Client: A phenylalanine on a target loop, with two binder helices against it, stands out at this site. The target is a chemotaxis signal transduction protein from Eggerthellaceae, and the design is a 91-residue minibinder.

Target sequence: MRVRDQRLRWIEKLISGNQQDVHRSNALVIPSESGNMAIAFTSIEEVVSAGEMRSLAFLPPEFSGVLPRSYELVPVLDAETPGDGESSHIVIVRSGDNLLGLRFVGTPYVVNLDETKHAPLKTRCPQGFDHETLPVLDVDAIVDMLLAAGR

Starting binder: MRRRRKGEPLNMEEFEEVLSGYLGPEDLEAVMDFARALESGDDEIFRRAMEKHPSAALGDAVPKLSVSSVKRAWRILLAFDQRMLLDALDN

A model of the two together, with the target as the first chain:
Amino acid sequence: MRVRDQRLRWIEKLISGNQQDVHRSNALVIPSESGNMAIAFTSIEEVVSAGEMRSLAFLPPEFSGVLPRSYELVPVLDAETPGDGESSHIVIVRSGDNLLGLRFVGTPYVVNLDETKHAPLKTRCPQGFDHETLPVLDVDAIVDMLLAAGR
Amino acid sequence: MRRRRKGEPLNMEEFEEVLSGYLGPEDLEAVMDFARALESGDDEIFRRAMEKHPSAALGDAVPKLSVSSVKRAWRILLAFDQRMLLDALDN
């Protein structure tokens, strides 16, 4: 009872909102070529199939595309994942009013950060962490860094 | 192009000149219209840019998207473009 069951539970917890200490401690682990990285449930807006992502001719090369969702447009970065876009998903994260998508390929899973050795990750690339330390994406830092470069 | 000090931000004319090496004329016009609209701070200028440059990839989604959301997405995209171009020029 592994990946499929954990994905269903994870989706249910995201939909139900954040009223519980368990939700605040949970994180989604996504794979990438440079290693796994975790994203706290409190930062996750939604997880969707990458099949709805669209390309624009003028996207920066680090971006896979953009995702129009309801009334919002979400720029999508690659999480340095290998492989084909047809089998990939996008985790949509929020920092204030800003949305950002991270595309990943492979099987995500859920951990409890209170039970896991972890440290903040301030880049998209989870290099330089030892095998026992789970890098946890600092979403606010990533968005701030991207916006600060243009100012 | 004027001589720049390392790390000095590209002005709008420099940004356009560097991007012209990567983009065809229609795509360059779109990016620059959006960049100028963001610099203006005027939502109506931004809305007109959205109407002028509907992408085939976004097609039927453009009328549903909020101006504020598209502006927020474009701030991220253009900030990333600016940083990456500066890194390429300065290294």

Consultant: That is target F58, met by binder V31 and W74. Binder helix 4 runs across target L73, P75, F63 and L147, and the loop before it pairs with the backbone of target Y71. Every structure and outcome here is computed, and none is measured.

Client: Binder A79, in helix 4, rests on target L147. Is A79Y a gain-of-affinity swap?

Consultant: No, it reduces predicted affinity. The mutant has no reliable bound position, perhaps because tyrosine cannot fit there. The start remains the parent, meaning the best design so far.

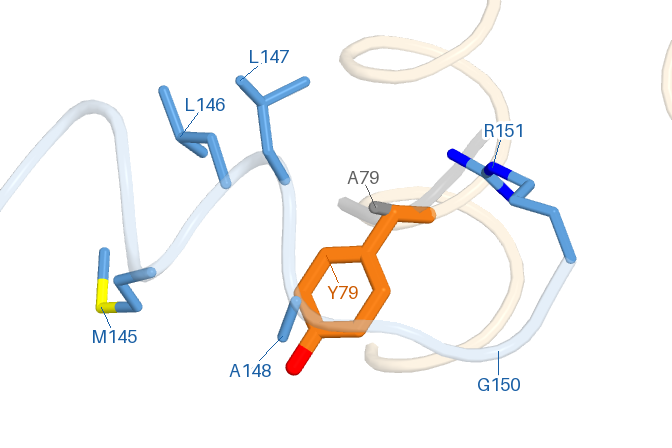
A79Y, with the old side chain gray, the new one orange, and target M145, L146, L147 and A148 among the residues in blue. Here and below, any dashes link polar atoms that lie close in one sampled model; the text follows the consensus of the predictions, so the two can differ.

Client: Next door, binder F80 touches target E62, F63 and L146. Would F80A be a gain or a loss?

Consultant: A large predicted gain, and this mutant becomes the parent. A80 sits on target P60 and F63, while binder R83 gains a salt bridge to target E62 and a hydrogen bond to the L146 backbone. Binder L77 loses target P75. Removing the ring probably lets the helix settle where R83 can reach those partners.

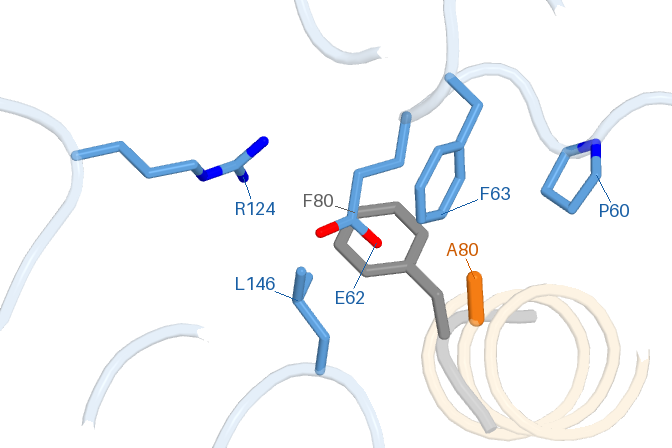
F80A beside target P60, E62, F63 and L146.

Client: In helix 4, I76 now contacts target F63, P75 and L147. How would you characterise the impact of I76F on the bound state?

Consultant: The modelled bound state is stabilised, so the swap is kept. F76 retains those contacts and adds target N98, V143 and L146, suggesting a better fit in this mostly hydrophobic pocket. Binder A30 also reaches target F58, and binder S69 and R72 form a hydrogen bond and a salt bridge with target E72, though binder L65 loses target Y71.

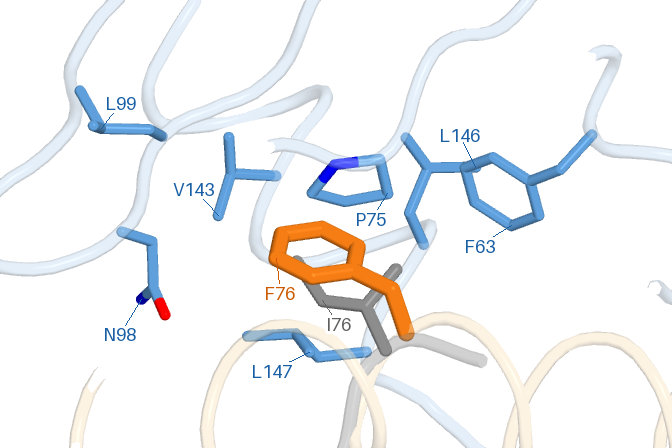
I76F among target F63, P75, N98, V143, L146 and L147.

Client: Binder R75, on the same helix, only grazes target L147. I'm worried R75W might wreck binding. Should I be?

Consultant: Yes, binding is predicted to worsen sharply, and R75 stays. No dependable complex emerges. The slight original contact doesn't explain that, though tryptophan may be too bulky for this edge.

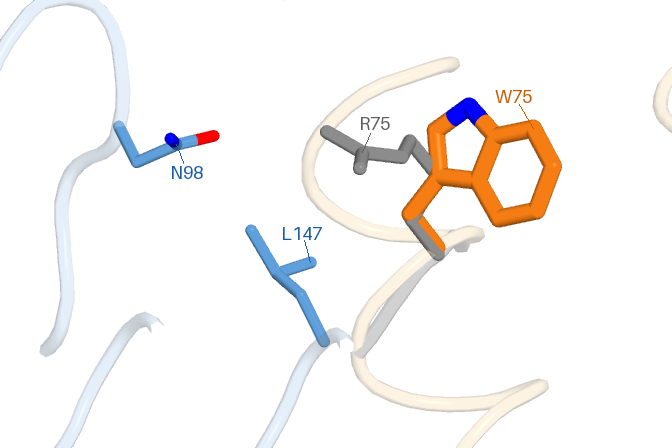
R75W near target N98 and L147.

Client: Binder L65, in the loop, lies against target P68, E72 and L73. Explain what L65K does to binding.

Consultant: It impairs predicted binding and is dropped. Lysine merely brushes target S70. Binder S66 loses its backbone pairing with target Y71, binder V70 leaves target L73, and binder A56 replaces A30 on target F58. A hydrophobic side chain probably anchors this loop in a way a charged one cannot.

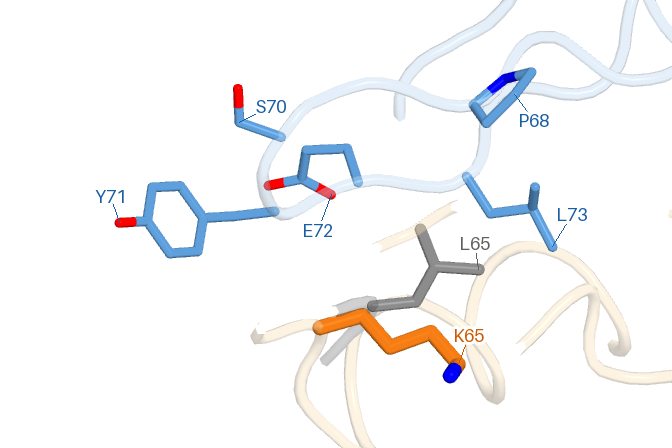
L65K with target P68, S70, Y71, E72 and L73.

Client: Early in helix 4, S69 hydrogen-bonds to target E72 and the L73 backbone. Does S69Y raise affinity?

Consultant: No, computed affinity falls steeply, so serine stays. The mutant cannot be placed with confidence. Serine bonds to that strand at close range, where a tyrosine ring likely has no room.

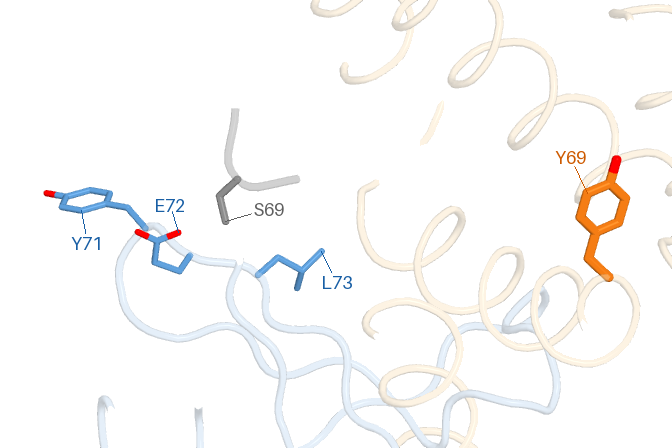
S69Y laid onto the parent's pose, beside target Y71, E72 and L73.

Client: Binder P54, in helix 3, has no consistent target contact. Would P54L be a gain or a loss?

Consultant: A predicted gain, giving a new parent. L54 meets target L56, binder F34 and H53 close on target F58, and binder D27 reaches target A57. In exchange, binder L58 leaves target L56, and both polar links to target E72 go. The added hydrophobic contact may help, as may freeing the helix of proline.

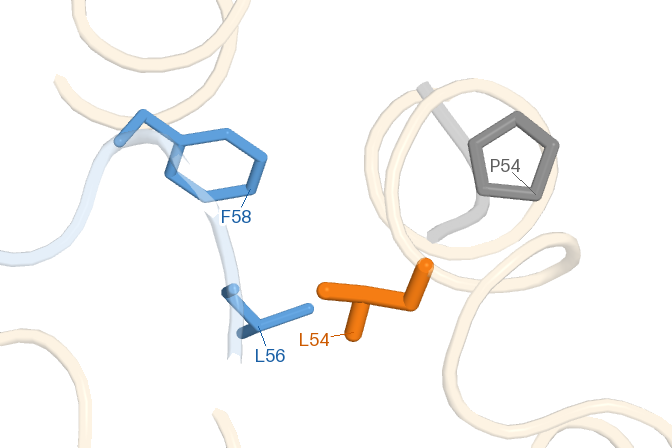
P54L beside target L56 and F58.

Client: In the binder loop, K64 skims target S70 and Y71. How does K64L affect the bound state?

Consultant: Its predicted stability is essentially unaltered, and the parent stands. Leucine skims the same pair, so this side chain probably contributes little.

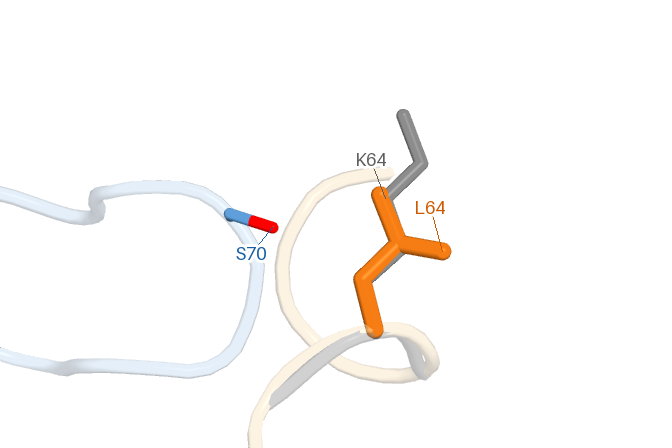
K64L near target S70.

Client: Binder F76 occupies the pocket of target F63, P75, N98, V143, L146 and L147. Should I worry about F76S?

Consultant: Yes, binding is predicted to worsen, so F76 stays. Serine makes only glancing contact with target F63, P75, L146 and L147. Small and polar, it presumably leaves the pocket underfilled.

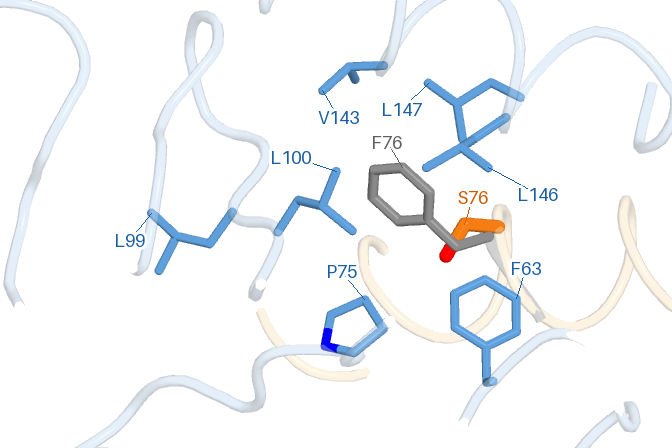
F76S among target F63, P75, V143, L146 and L147.

Client: Further along helix 4, Q82 leans on target A149. Explain what Q82F does.

Consultant: It greatly impairs predicted binding and is discarded. Phenylalanine still leans on target A149, so the contacts don't account for the drop.

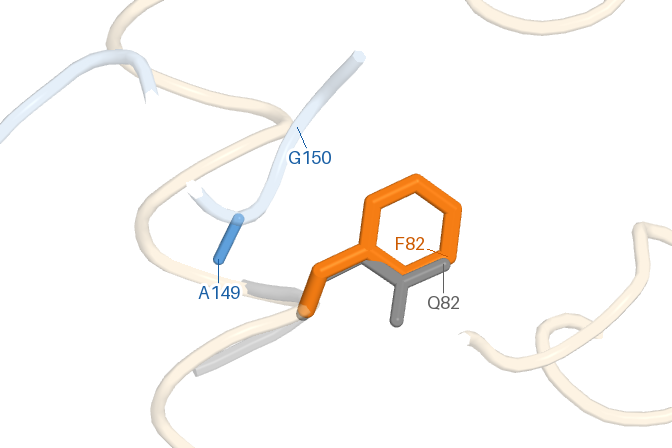
Q82F beside target A149 and G150.

Client: Back to binder F76, in its pocket between target F63 and L147. Is F76L a gain-of-affinity swap?

Consultant: No, predicted affinity is about unchanged, and the parent keeps F76. Leucine holds target L146 and L147, while binder A57 picks up target L56. A sizeable hydrophobic group may be enough without a ring, though the contacts don't explain why leucine matches phenylalanine when isoleucine falls short in an earlier parent.

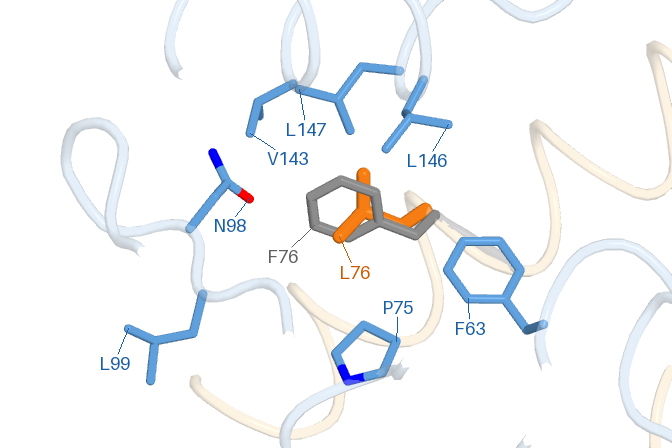
F76L among target F63, P75, V143, L146 and L147.

Client: Binder R72, in helix 4, lies on target D97 and hydrogen-bonds to its backbone. Would R72N be a gain or a loss?

Consultant: Neither one, by prediction, so R72 stays. Asparagine also bonds to that backbone, which suggests the positive charge is dispensable.

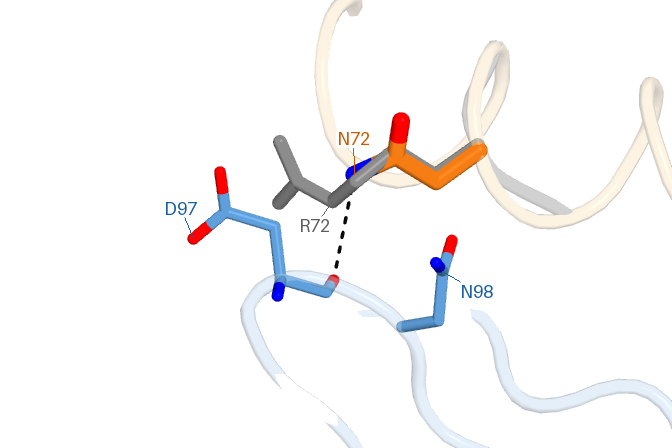
R72N beside target D97 and N98.

Client: Binder A80 sits on target P60 and F63. How would you characterise the impact of A80S?

Consultant: The modelled complex is about as stable as before, and alanine is retained. Serine keeps both contacts and adds a hydrogen bond to target E62 without evident benefit. Given the result with phenylalanine, small size seems to be what counts.

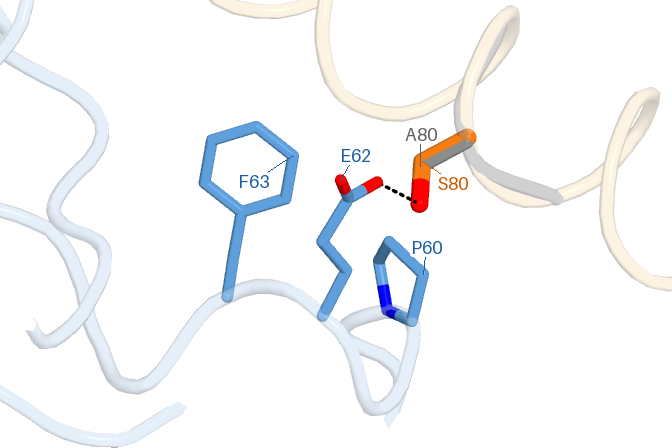
A80S with target P60, E62 and F63.

Client: Binder S66, in the loop, touches target Y71, pairs with it backbone to backbone, and makes a further hydrogen bond to its backbone. Should I fear that S66D wrecks binding?

Consultant: No, it seems to leave predicted binding alone, and the parent is unchanged. Aspartate loses the further bond but keeps the contact and the backbone pairing, which are probably the parts that matter.

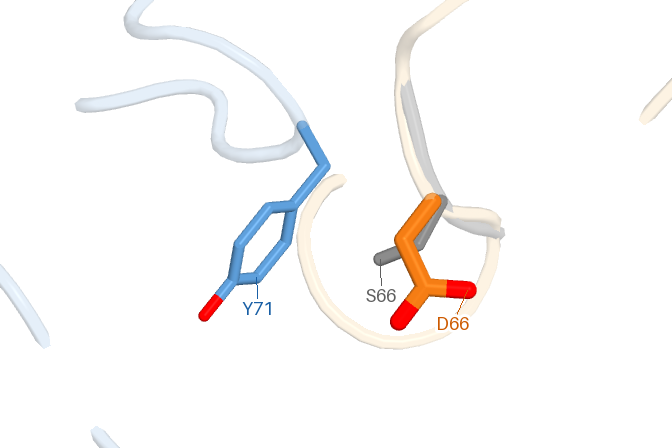
S66D beside target Y71.

Client: Binder L65 now lies against target Y71, E72 and L73. Explain what L65F does.

Consultant: It leaves expected binding much the same, so leucine stays. The ring keeps those partners and adds target P68. However, binder A61 loses target P68, binder A73 loses target L73, and binder S66 gives up its extra bond to target Y71. Unlike lysine, phenylalanine appears to preserve the hydrophobic anchor.

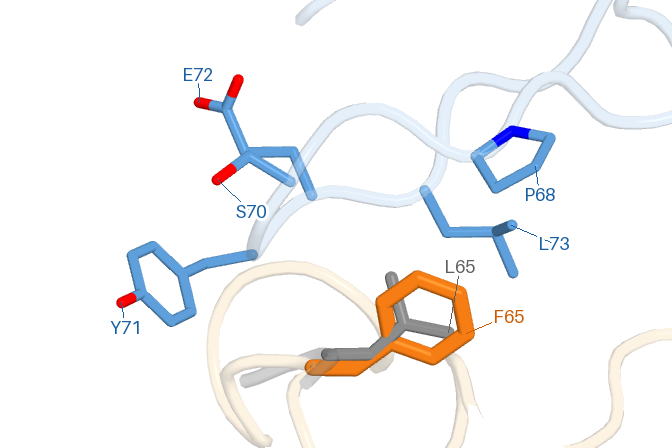
L65F with target P68, Y71, E72 and L73.

Client: Binder A79 still rests on target L147. In the present parent, is A79Y a gain-of-affinity swap?

Consultant: No, it greatly reduces predicted affinity and is rejected. Tyrosine hardly reaches target L147 and A149. Far away, binder F34 and H53 lose target F58, and binder L65 loses target Y71. Bulk here may shift the whole binder, consistent with the loss in the starting design.

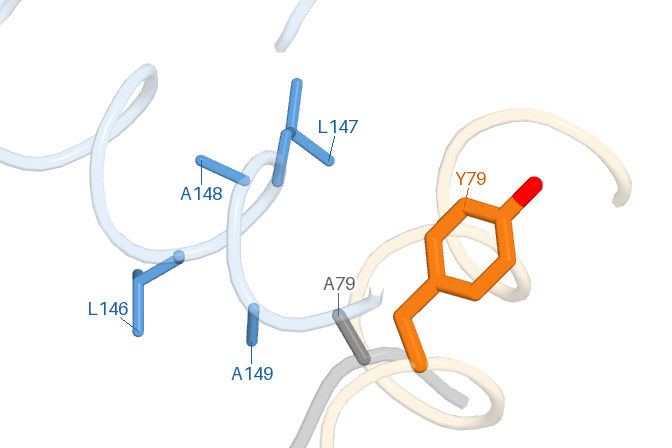
A79Y beside target L146, L147, A148 and A149.

Client: Which design comes out best overall?

Consultant: The one carrying F80A, I76F and P54L. Its predicted binding is far better than the start's, and its interface is modelled with confidence.

Final binder: MRRRRKGEPLNMEEFEEVLSGYLGPEDLEAVMDFARALESGDDEIFRRAMEKHLSAALGDAVPKLSVSSVKRAWRFLLAADQRMLLDALDN

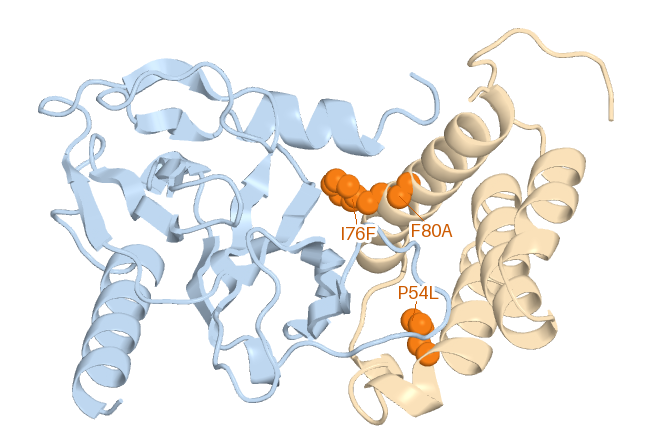
The whole final complex, with the target pale blue, the binder pale orange, and the side chains from P54L, I76F and F80A as orange spheres.

Client: So what does this target want from a binder?

Consultant: The predictions favor a helix that puts bulk only where there is room. Binder position 76 wants phenylalanine or leucine in the pocket by target L146 and L147. Position 80 wants alanine or serine over target P60 and F63, with binder R83 nearby to pair with target E62.

They also favor leucine or phenylalanine at binder position 65, beside the backbone pairing with target Y71, and leucine at binder position 54 against target L56, with a cluster of binder side chains around target F58. Binder positions 64, 66 and 72 each tolerate the swap tried.

The binder changes to avoid, on these predictions, are lysine at 65, serine at 76, and large aromatics at 69, 75, 79, 80 and 82.